# Reading a nanobody interface on a DUF2267 domain, one trial at a time

The surface that matters here is mostly helical: a greasy strip of isoleucine, leucine and methionine side chains, interrupted by glutamines and edged with charged residues. The nanobody covers it with all three CDR loops plus one framework tryptophan. The target is a DUF2267 domain-containing protein from Cyanobacteriota.

Target sequence: MAGVTINDSQKDFLEQIMQKANFPDIYDARDTTVVVFRTMRDMMTTEASDRIEAAFSNDGIAKLWRDDNVIVRLLSRLRPPLKIESEVFMRRIAQEASVPKDVTPQGVVIAVFSTVRDELPSDIVKEISGYLPEGIKILWEQL

Starting nanobody: EVQLVESGGGVVQPGGSLRLSCVASRIDVGDTLMAWYRQTPGNQRDWLATIVTDTIRLYADSVKGRFTVSRDNAKNTVYLQMNSLRPEDTALYYCRDLLGDYWGQGTLVTVSS

In silico complex, binder last:
Amino acid sequence: MAGVTINDSQKDFLEQIMQKANFPDIYDARDTTVVVFRTMRDMMTTEASDRIEAAFSNDGIAKLWRDDNVIVRLLSRLRPPLKIESEVFMRRIAQEASVPKDVTPQGVVIAVFSTVRDELPSDIVKEISGYLPEGIKILWEQL
Amino acid sequence: EVQLVESGGGVVQPGGSLRLSCVASRIDVGDTLMAWYRQTPGNQRDWLATIVTDTIRLYADSVKGRFTVSRDNAKNTVYLQMNSLRPEDTALYYCRDLLGDYWGQGTLVTVSS
């Protein structure tokens, strides 16, 4: 797993998240970032998710957003967006990501949000705010 | 059921300070996102501050530099230290569990001469 699954275009982005959330390992940072992105995408239409993917100038980050799981992508296109409450959003991240001992789900969300916001146009950042549950929206908007 | 109980409100002169407390039951304040809001009559509740971790704290521009949110997990209590108070800070102050969507009953702060 080490060294083979992170391409050069993703490295600086994931290193920032690793540092901000205090991950000991860039691969844990990557895997957790994918969980955060998937949780966000589940609250969006396919059209919105595709628009956000296209808005990344960094193709490596766009690939992290897209998630290479073909079955997940296909199922997303067939279902309406989920209504996820703030507690459920945070619980999905806590349960689905292998969060190391000194890393909190809240800290992960802040690290991913603050770093991904720097990679997106401001109109896309505003659009994303509209999909998030209120408690999570505060984290997105007030960074 | 989750209960949030605010205290520490009162009457203070402009430029003064107050410390609000929010004692929680049936949740751990360290395991959720605790926030402070305030409300003036006829208006929506305005977000003021959120404590995310002991080192990550978020503030609305209107209170940045004057208010500090903190917590004591052993006492299951969240605080709002309010300094350099102004008449426009007069409001009913609430704590809120952002993840569980629970509100306290509020504590009144009045800033006047």

Residues are numbered sequentially along each chain as shown, not by an antibody scheme. The structures are computed models, and no lab measurement of affinity supports the outcomes below: they are predictions too.

In the starting model, binder L33 (CDR1) and V52 (CDR2) sit against target Q106, L58 (CDR2) against target L139 and Q142, and L98 and L99 (CDR3) against the target's greasy strip and its E87 edge. Each trial modifies the incumbent, the best design so far.

## 1. L58→A + Y59→F

Both positions are in CDR2. L58 rests on target L139 and Q142, while Y59 only grazes Q142. The first change trims a large greasy side chain; the second removes a hydroxyl.

The pair underperforms the incumbent in silico by a wide margin, so the starting design stays. A58 still reaches Q142 and now meets L143, but L139 is lost. The likely reason is the missing greasy bulk at 58, though the pair doesn't separate the two changes.

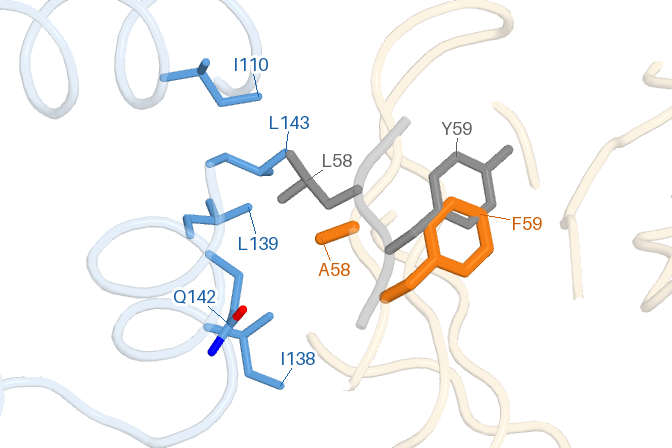
Close-up of L58→A and Y59→F, with old side chains in gray, new ones in orange and target residues I110, I138, L139, Q142 and L143 in blue. Each close-up shows one of several predicted models, with close polar atoms joined by dashes; the discussion ignores those that don't recur across predictions.

## 2. L33→I

L33, in CDR1, packs against target Q106 and L139. Isoleucine has the same number of carbons but branches closer to the backbone.

This change is predicted to stabilize the complex, and the new design becomes the incumbent. I33 keeps both contacts. Elsewhere, W47 loses I138, R96 loses its salt bridge with target E134, and L58 trades L139 for L143. The contacts don't explain the gain; a better fit of the branched shape is only a guess.

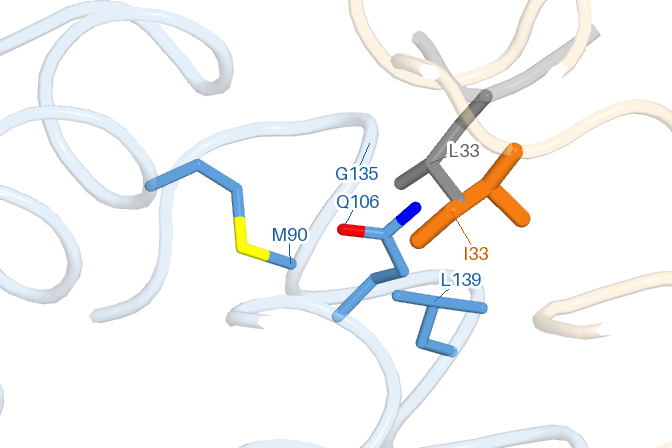
Close-up of L33→I with target residues M90, Q106, G135 and L139.

## 3. L98→K

L98 is a CDR3 residue lying against target I138 and L139, both greasy. Lysine is long and flexible, and carries a positive charge.

The modelled interface deteriorates badly, and the incumbent stands. The model no longer places the nanobody with any confidence, so there are no new contacts to interpret. A plausible reason is the cost of burying a charge against greasy neighbors.

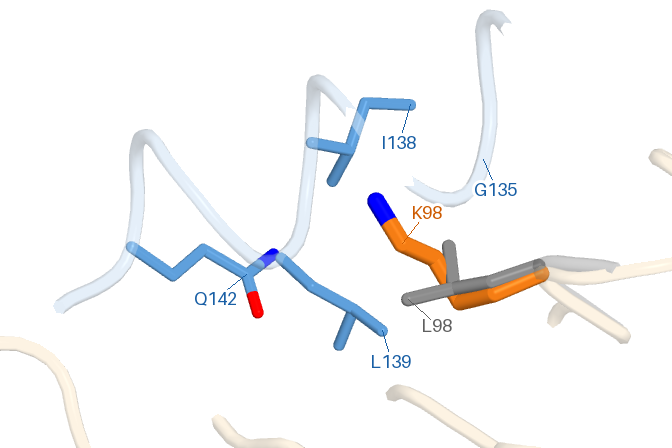
Close-up of L98→K, laid onto the earlier design's pose, with target residues G135, I138, L139 and Q142.

## 4. D31→Y + I33→D + T50→M + L99→I

Four changes span all three loops. D31 brushes target Q106; I33 packs on Q106 and L139; T50 hydrogen-bonds to Q142; L99 packs on S86 and M90.

Together they are predicted to be severely harmful, and the incumbent is kept. No reliable placement emerges. Putting a negative charge at 33, next to target L139, is a likely contributor, but nothing here isolates it from the other three.

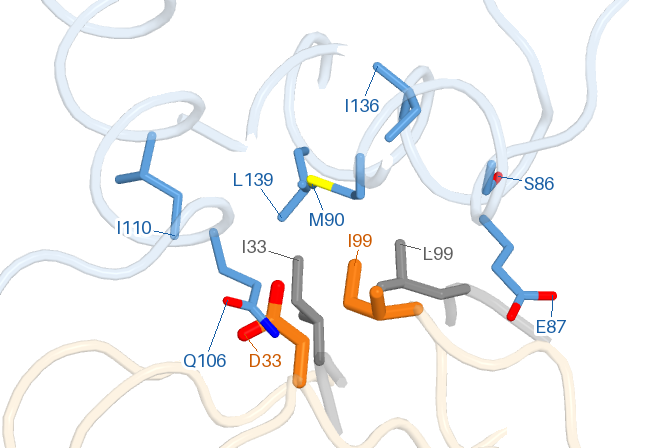
Close-up of L99→I and I33→D with target residues S86, E87, M90, Q106, I110, I136 and L139.

## 5. V52→L

V52 sits in CDR2 against target Q106 and I110. Leucine is just as greasy, only one carbon larger.

Small as it looks, the change is predicted to destabilize the complex strongly, and the incumbent remains. L52 holds on to I110 and picks up L139, but gives up Q106, while L98 loses its own contact with L139. The extra size probably crowds a tight spot.

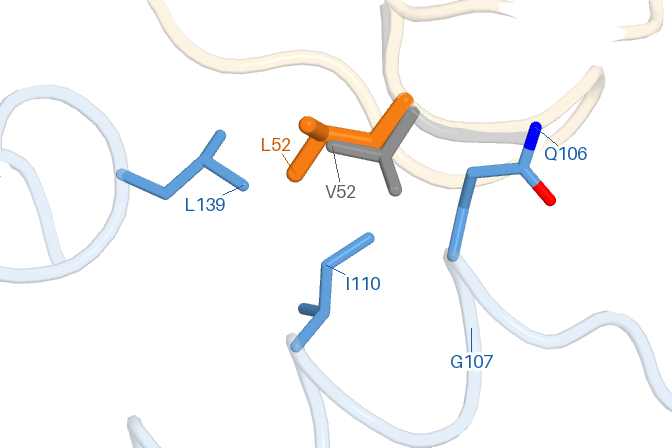
Close-up of V52→L with target residues Q106, G107, I110 and L139.

## 6. D31→T + I33→L + G100→K + D101→S

This set restores the original leucine at 33, which packs on target Q106 and L139 just as I33 does. D31 grazes Q106, G100 skims E87, and D101 has no steady contact with the target.

The combination underperforms in silico, by a clear but not extreme margin, and is not carried forward. Yet K100 forms a salt bridge with target E87, and R96 regains one with E134. Added charge pairs evidently don't guarantee a better prediction. The return to L33 may contribute, given trial 2, but the set can't prove it.

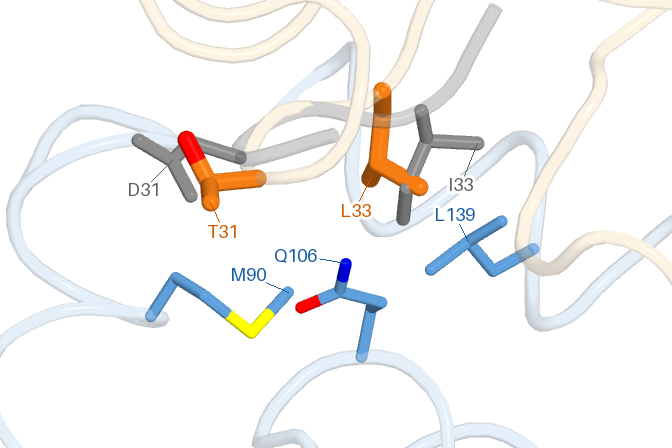
Close-up of I33→L and D31→T with target residues M90, Q106 and L139.

## 7. D31→N + T53→L + R96→D + L98→F

D31 and T53 make only glancing contacts, T53 with target T104, Q106 and G107. R96 brushes I138, and L98 packs on I138 and L139.

The modelled interface collapses: a large loss, with the incumbent unchanged. None of the new residues has a trustworthy position. Phenylalanine is still greasy but bulkier than leucine, so crowding at 98 is possible; the other three changes leave that open.

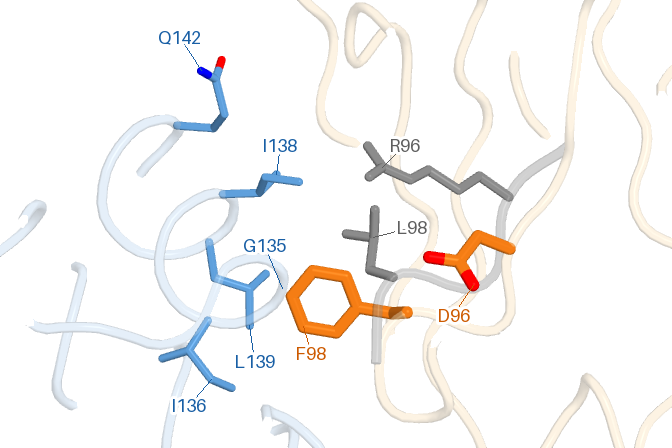
Close-up of L98→F and R96→D with target residues G135, I136, I138, L139 and Q142.

## 8. T50→W

T50, in CDR2, is small and hydrogen-bonds to target Q142. Tryptophan is the largest side chain available.

It is predicted to be very harmful, and the incumbent holds. The contact list alone would suggest otherwise: W50 packs on target I110, I138, L139, Q142 and L143. But the hydrogen bond is gone, I56 loses I110 and L58 loses L143. The likely reading is that the big ring system displaces its neighbors.

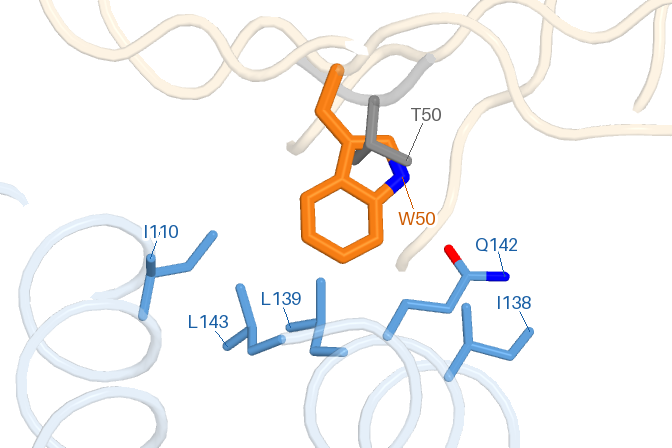
Close-up of T50→W with target residues I110, I138, L139, Q142 and L143.

## 9. V52→D

Back to V52, against target Q106 and I110. Aspartate is close to valine in size but negatively charged.

The variant falls far behind the incumbent in silico, and is dropped. The model gives no dependable placement for D52. Since size barely changes, the likely problem is the charge beside greasy I110.

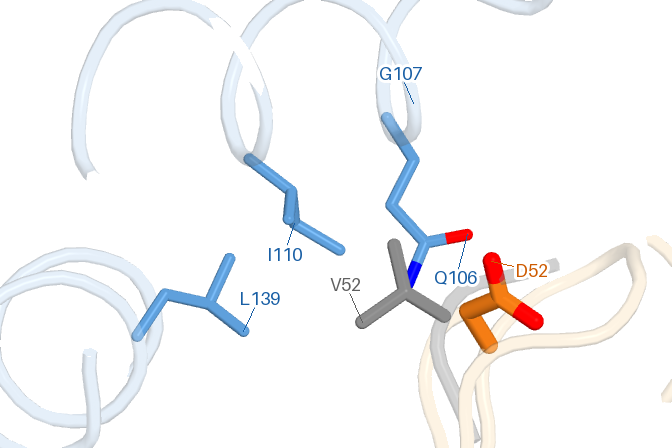
Close-up of V52→D with target residues Q106, G107, I110 and L139.

## 10. T53→I + L58→Q

T53 only skims target T104, Q106 and G107; L58 packs on L143. One change adds grease, the other swaps it for a polar amide.

The pair is predicted to destabilize the complex greatly, leaving the incumbent in place. I53 does gain firmer packing on Q106, but Q58 merely grazes Q142 and L143, and L98 loses L139. Weaker greasy packing at 58 is the likelier cause, though the pair doesn't settle it.

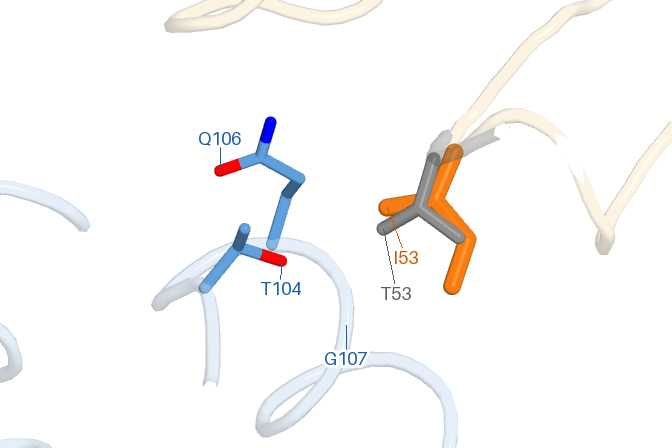
Close-up of T53→I with target residues T104, Q106 and G107.

## 11. G30→R + T32→N + R57→K + G100→Y

G30 hydrogen-bonds to target Q106 through its backbone. T32 skims the same glutamine, R57 has no steady contact, and G100 barely meets E87.

This set outperforms the incumbent in silico and replaces it. R30 keeps the backbone hydrogen bond, and N32 and K57 behave as their predecessors did. The visible difference is in CDR3, where Y100 packs on target E87 and L99 also gains that residue. The aromatic ring's added surface may help, but credit belongs to the set.

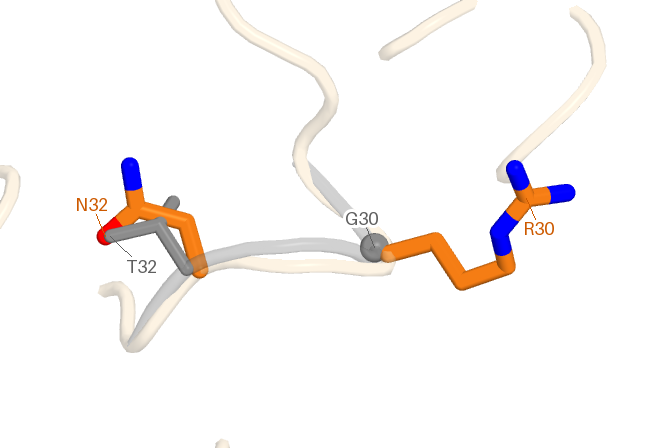
Close-up of G30→R and T32→N; no target residue is close enough to be drawn.

## 12. I56→S + L99→D

I56 packs on target I110 from CDR2. L99 packs on S86, E87 and M90 from CDR3. Both changes replace grease with something polar, and one adds negative charge.

The result is predicted to be heavily damaging, so the incumbent survives. Neither new residue is placed confidently. An aspartate near target E87 would bring like charges together, a plausible cause that the pair leaves unproven.

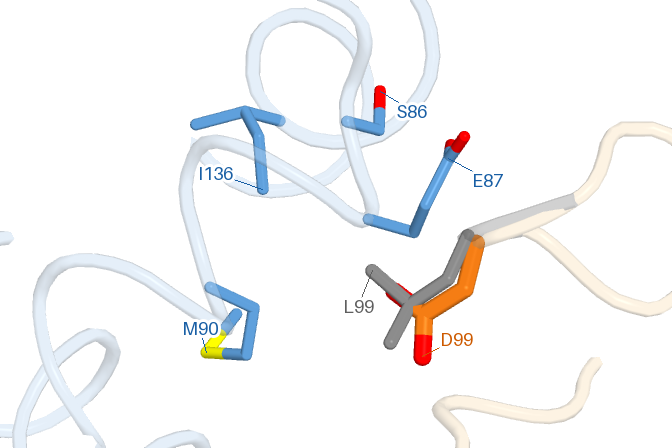
Close-up of L99→D, laid onto the earlier design's pose, with target residues S86, E87, M90 and I136.

## 13. D31→L + T53→V + L99→Y + Y100→V

D31 and T53 make light contacts around target Q106. L99 packs on S86, E87 and M90, and Y100 on E87.

The modelled interface worsens dramatically, and the incumbent continues. Again the placement can't be trusted. The set removes both the leucine at 99 and the aromatic ring at 100, so lost CDR3 packing is a reasonable suspicion, not an isolated cause.

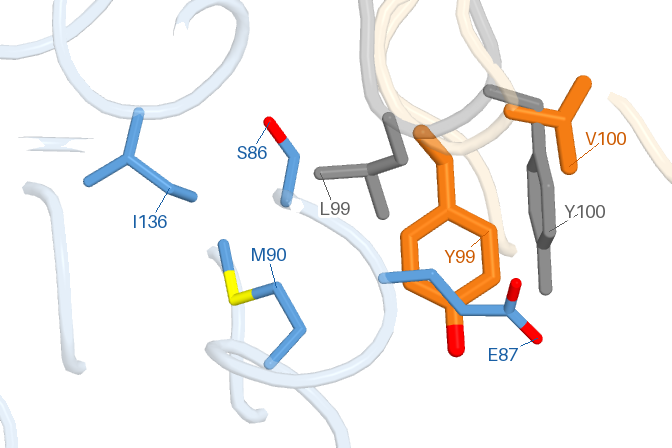
Close-up of L99→Y and Y100→V with target residues S86, E87, M90 and I136.

## 14. D31→T + I56→F

D31 grazes target Q106, and I56 packs on I110. Threonine removes a charge; phenylalanine brings a larger, flat aromatic side chain.

The pair is predicted to be helpful and becomes the incumbent. T31 still only grazes Q106, while F56 keeps I110 and extends to target K20. That wider reach is the likely benefit, although D31→T is never tested alone.

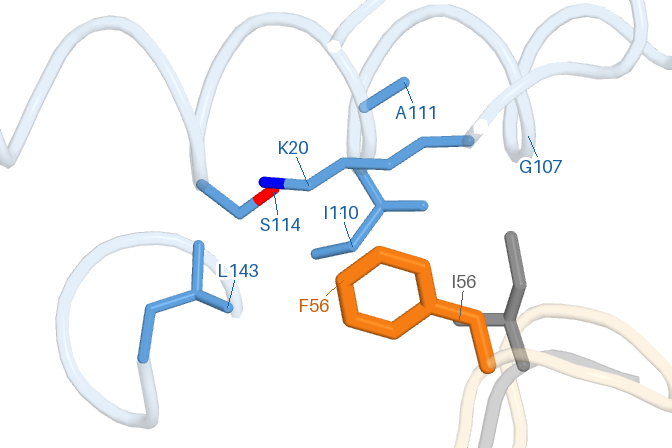
Close-up of I56→F with target residues K20, G107, I110, A111, S114 and L143.

## 15. L58→P

L58 now packs on target Q142 and L143. Proline is smaller and stiffens the backbone.

It underperforms in silico, plainly though not drastically, and the incumbent is retained. P58 keeps Q142 but loses L143; V52 gains L139 while I33 loses it. Reduced greasy reach, perhaps with a stiffer loop, fits the result.

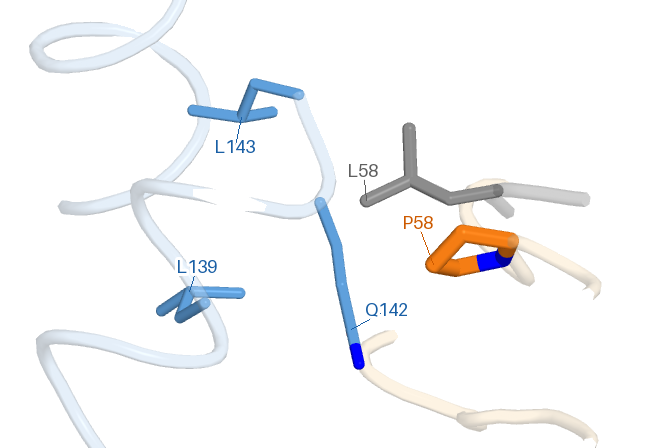
Close-up of L58→P with target residues L139, Q142 and L143.

## The final design

The overall best is the design from trial 14, predicted to be far better than the start: EVQLVESGGGVVQPGGSLRLSCVASRIDVRTNIMAWYRQTPGNQRDWLATIVTDTFKLYADSVKGRFTVSRDNAKNTVYLQMNSLRPEDTALYYCRDLLYDYWGQGTLVTVSS

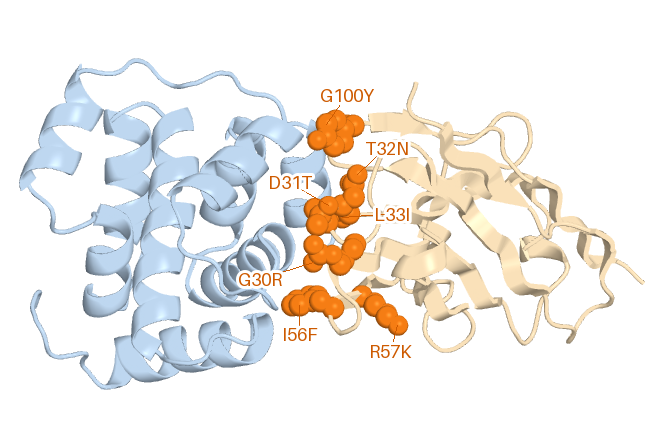
The whole final complex, with the target in pale blue, the binder in pale orange and the side chains that differ from the start as orange spheres.

## What this target wants from a binder

The predictions favor a greasy core with close size limits. Position 52 gives the clearest lesson: keep valine, since both leucine and aspartate fail alone. At 58, keep leucine; proline loses alone, and alanine and glutamine lose in pairs. At 33, isoleucine beats leucine in a direct test, and aspartate appears only in a failing set.

Position 98 should stay leucine: lysine fails alone, phenylalanine in company. Position 99 also favors leucine, against target S86, E87 and M90, but its replacements were always tested alongside other changes. Position 50 wants something small that can hydrogen-bond to target Q142, as threonine does; tryptophan is too much.

Aromatics look useful nearer the edges, with F56 reaching target I110 and K20 and Y100 resting on E87. Both arrived in winning combinations, so that advice is tentative.

Avoid charge against the greasy strip, and don't judge a change by its contact count: T50→W gains many contacts and still fails badly.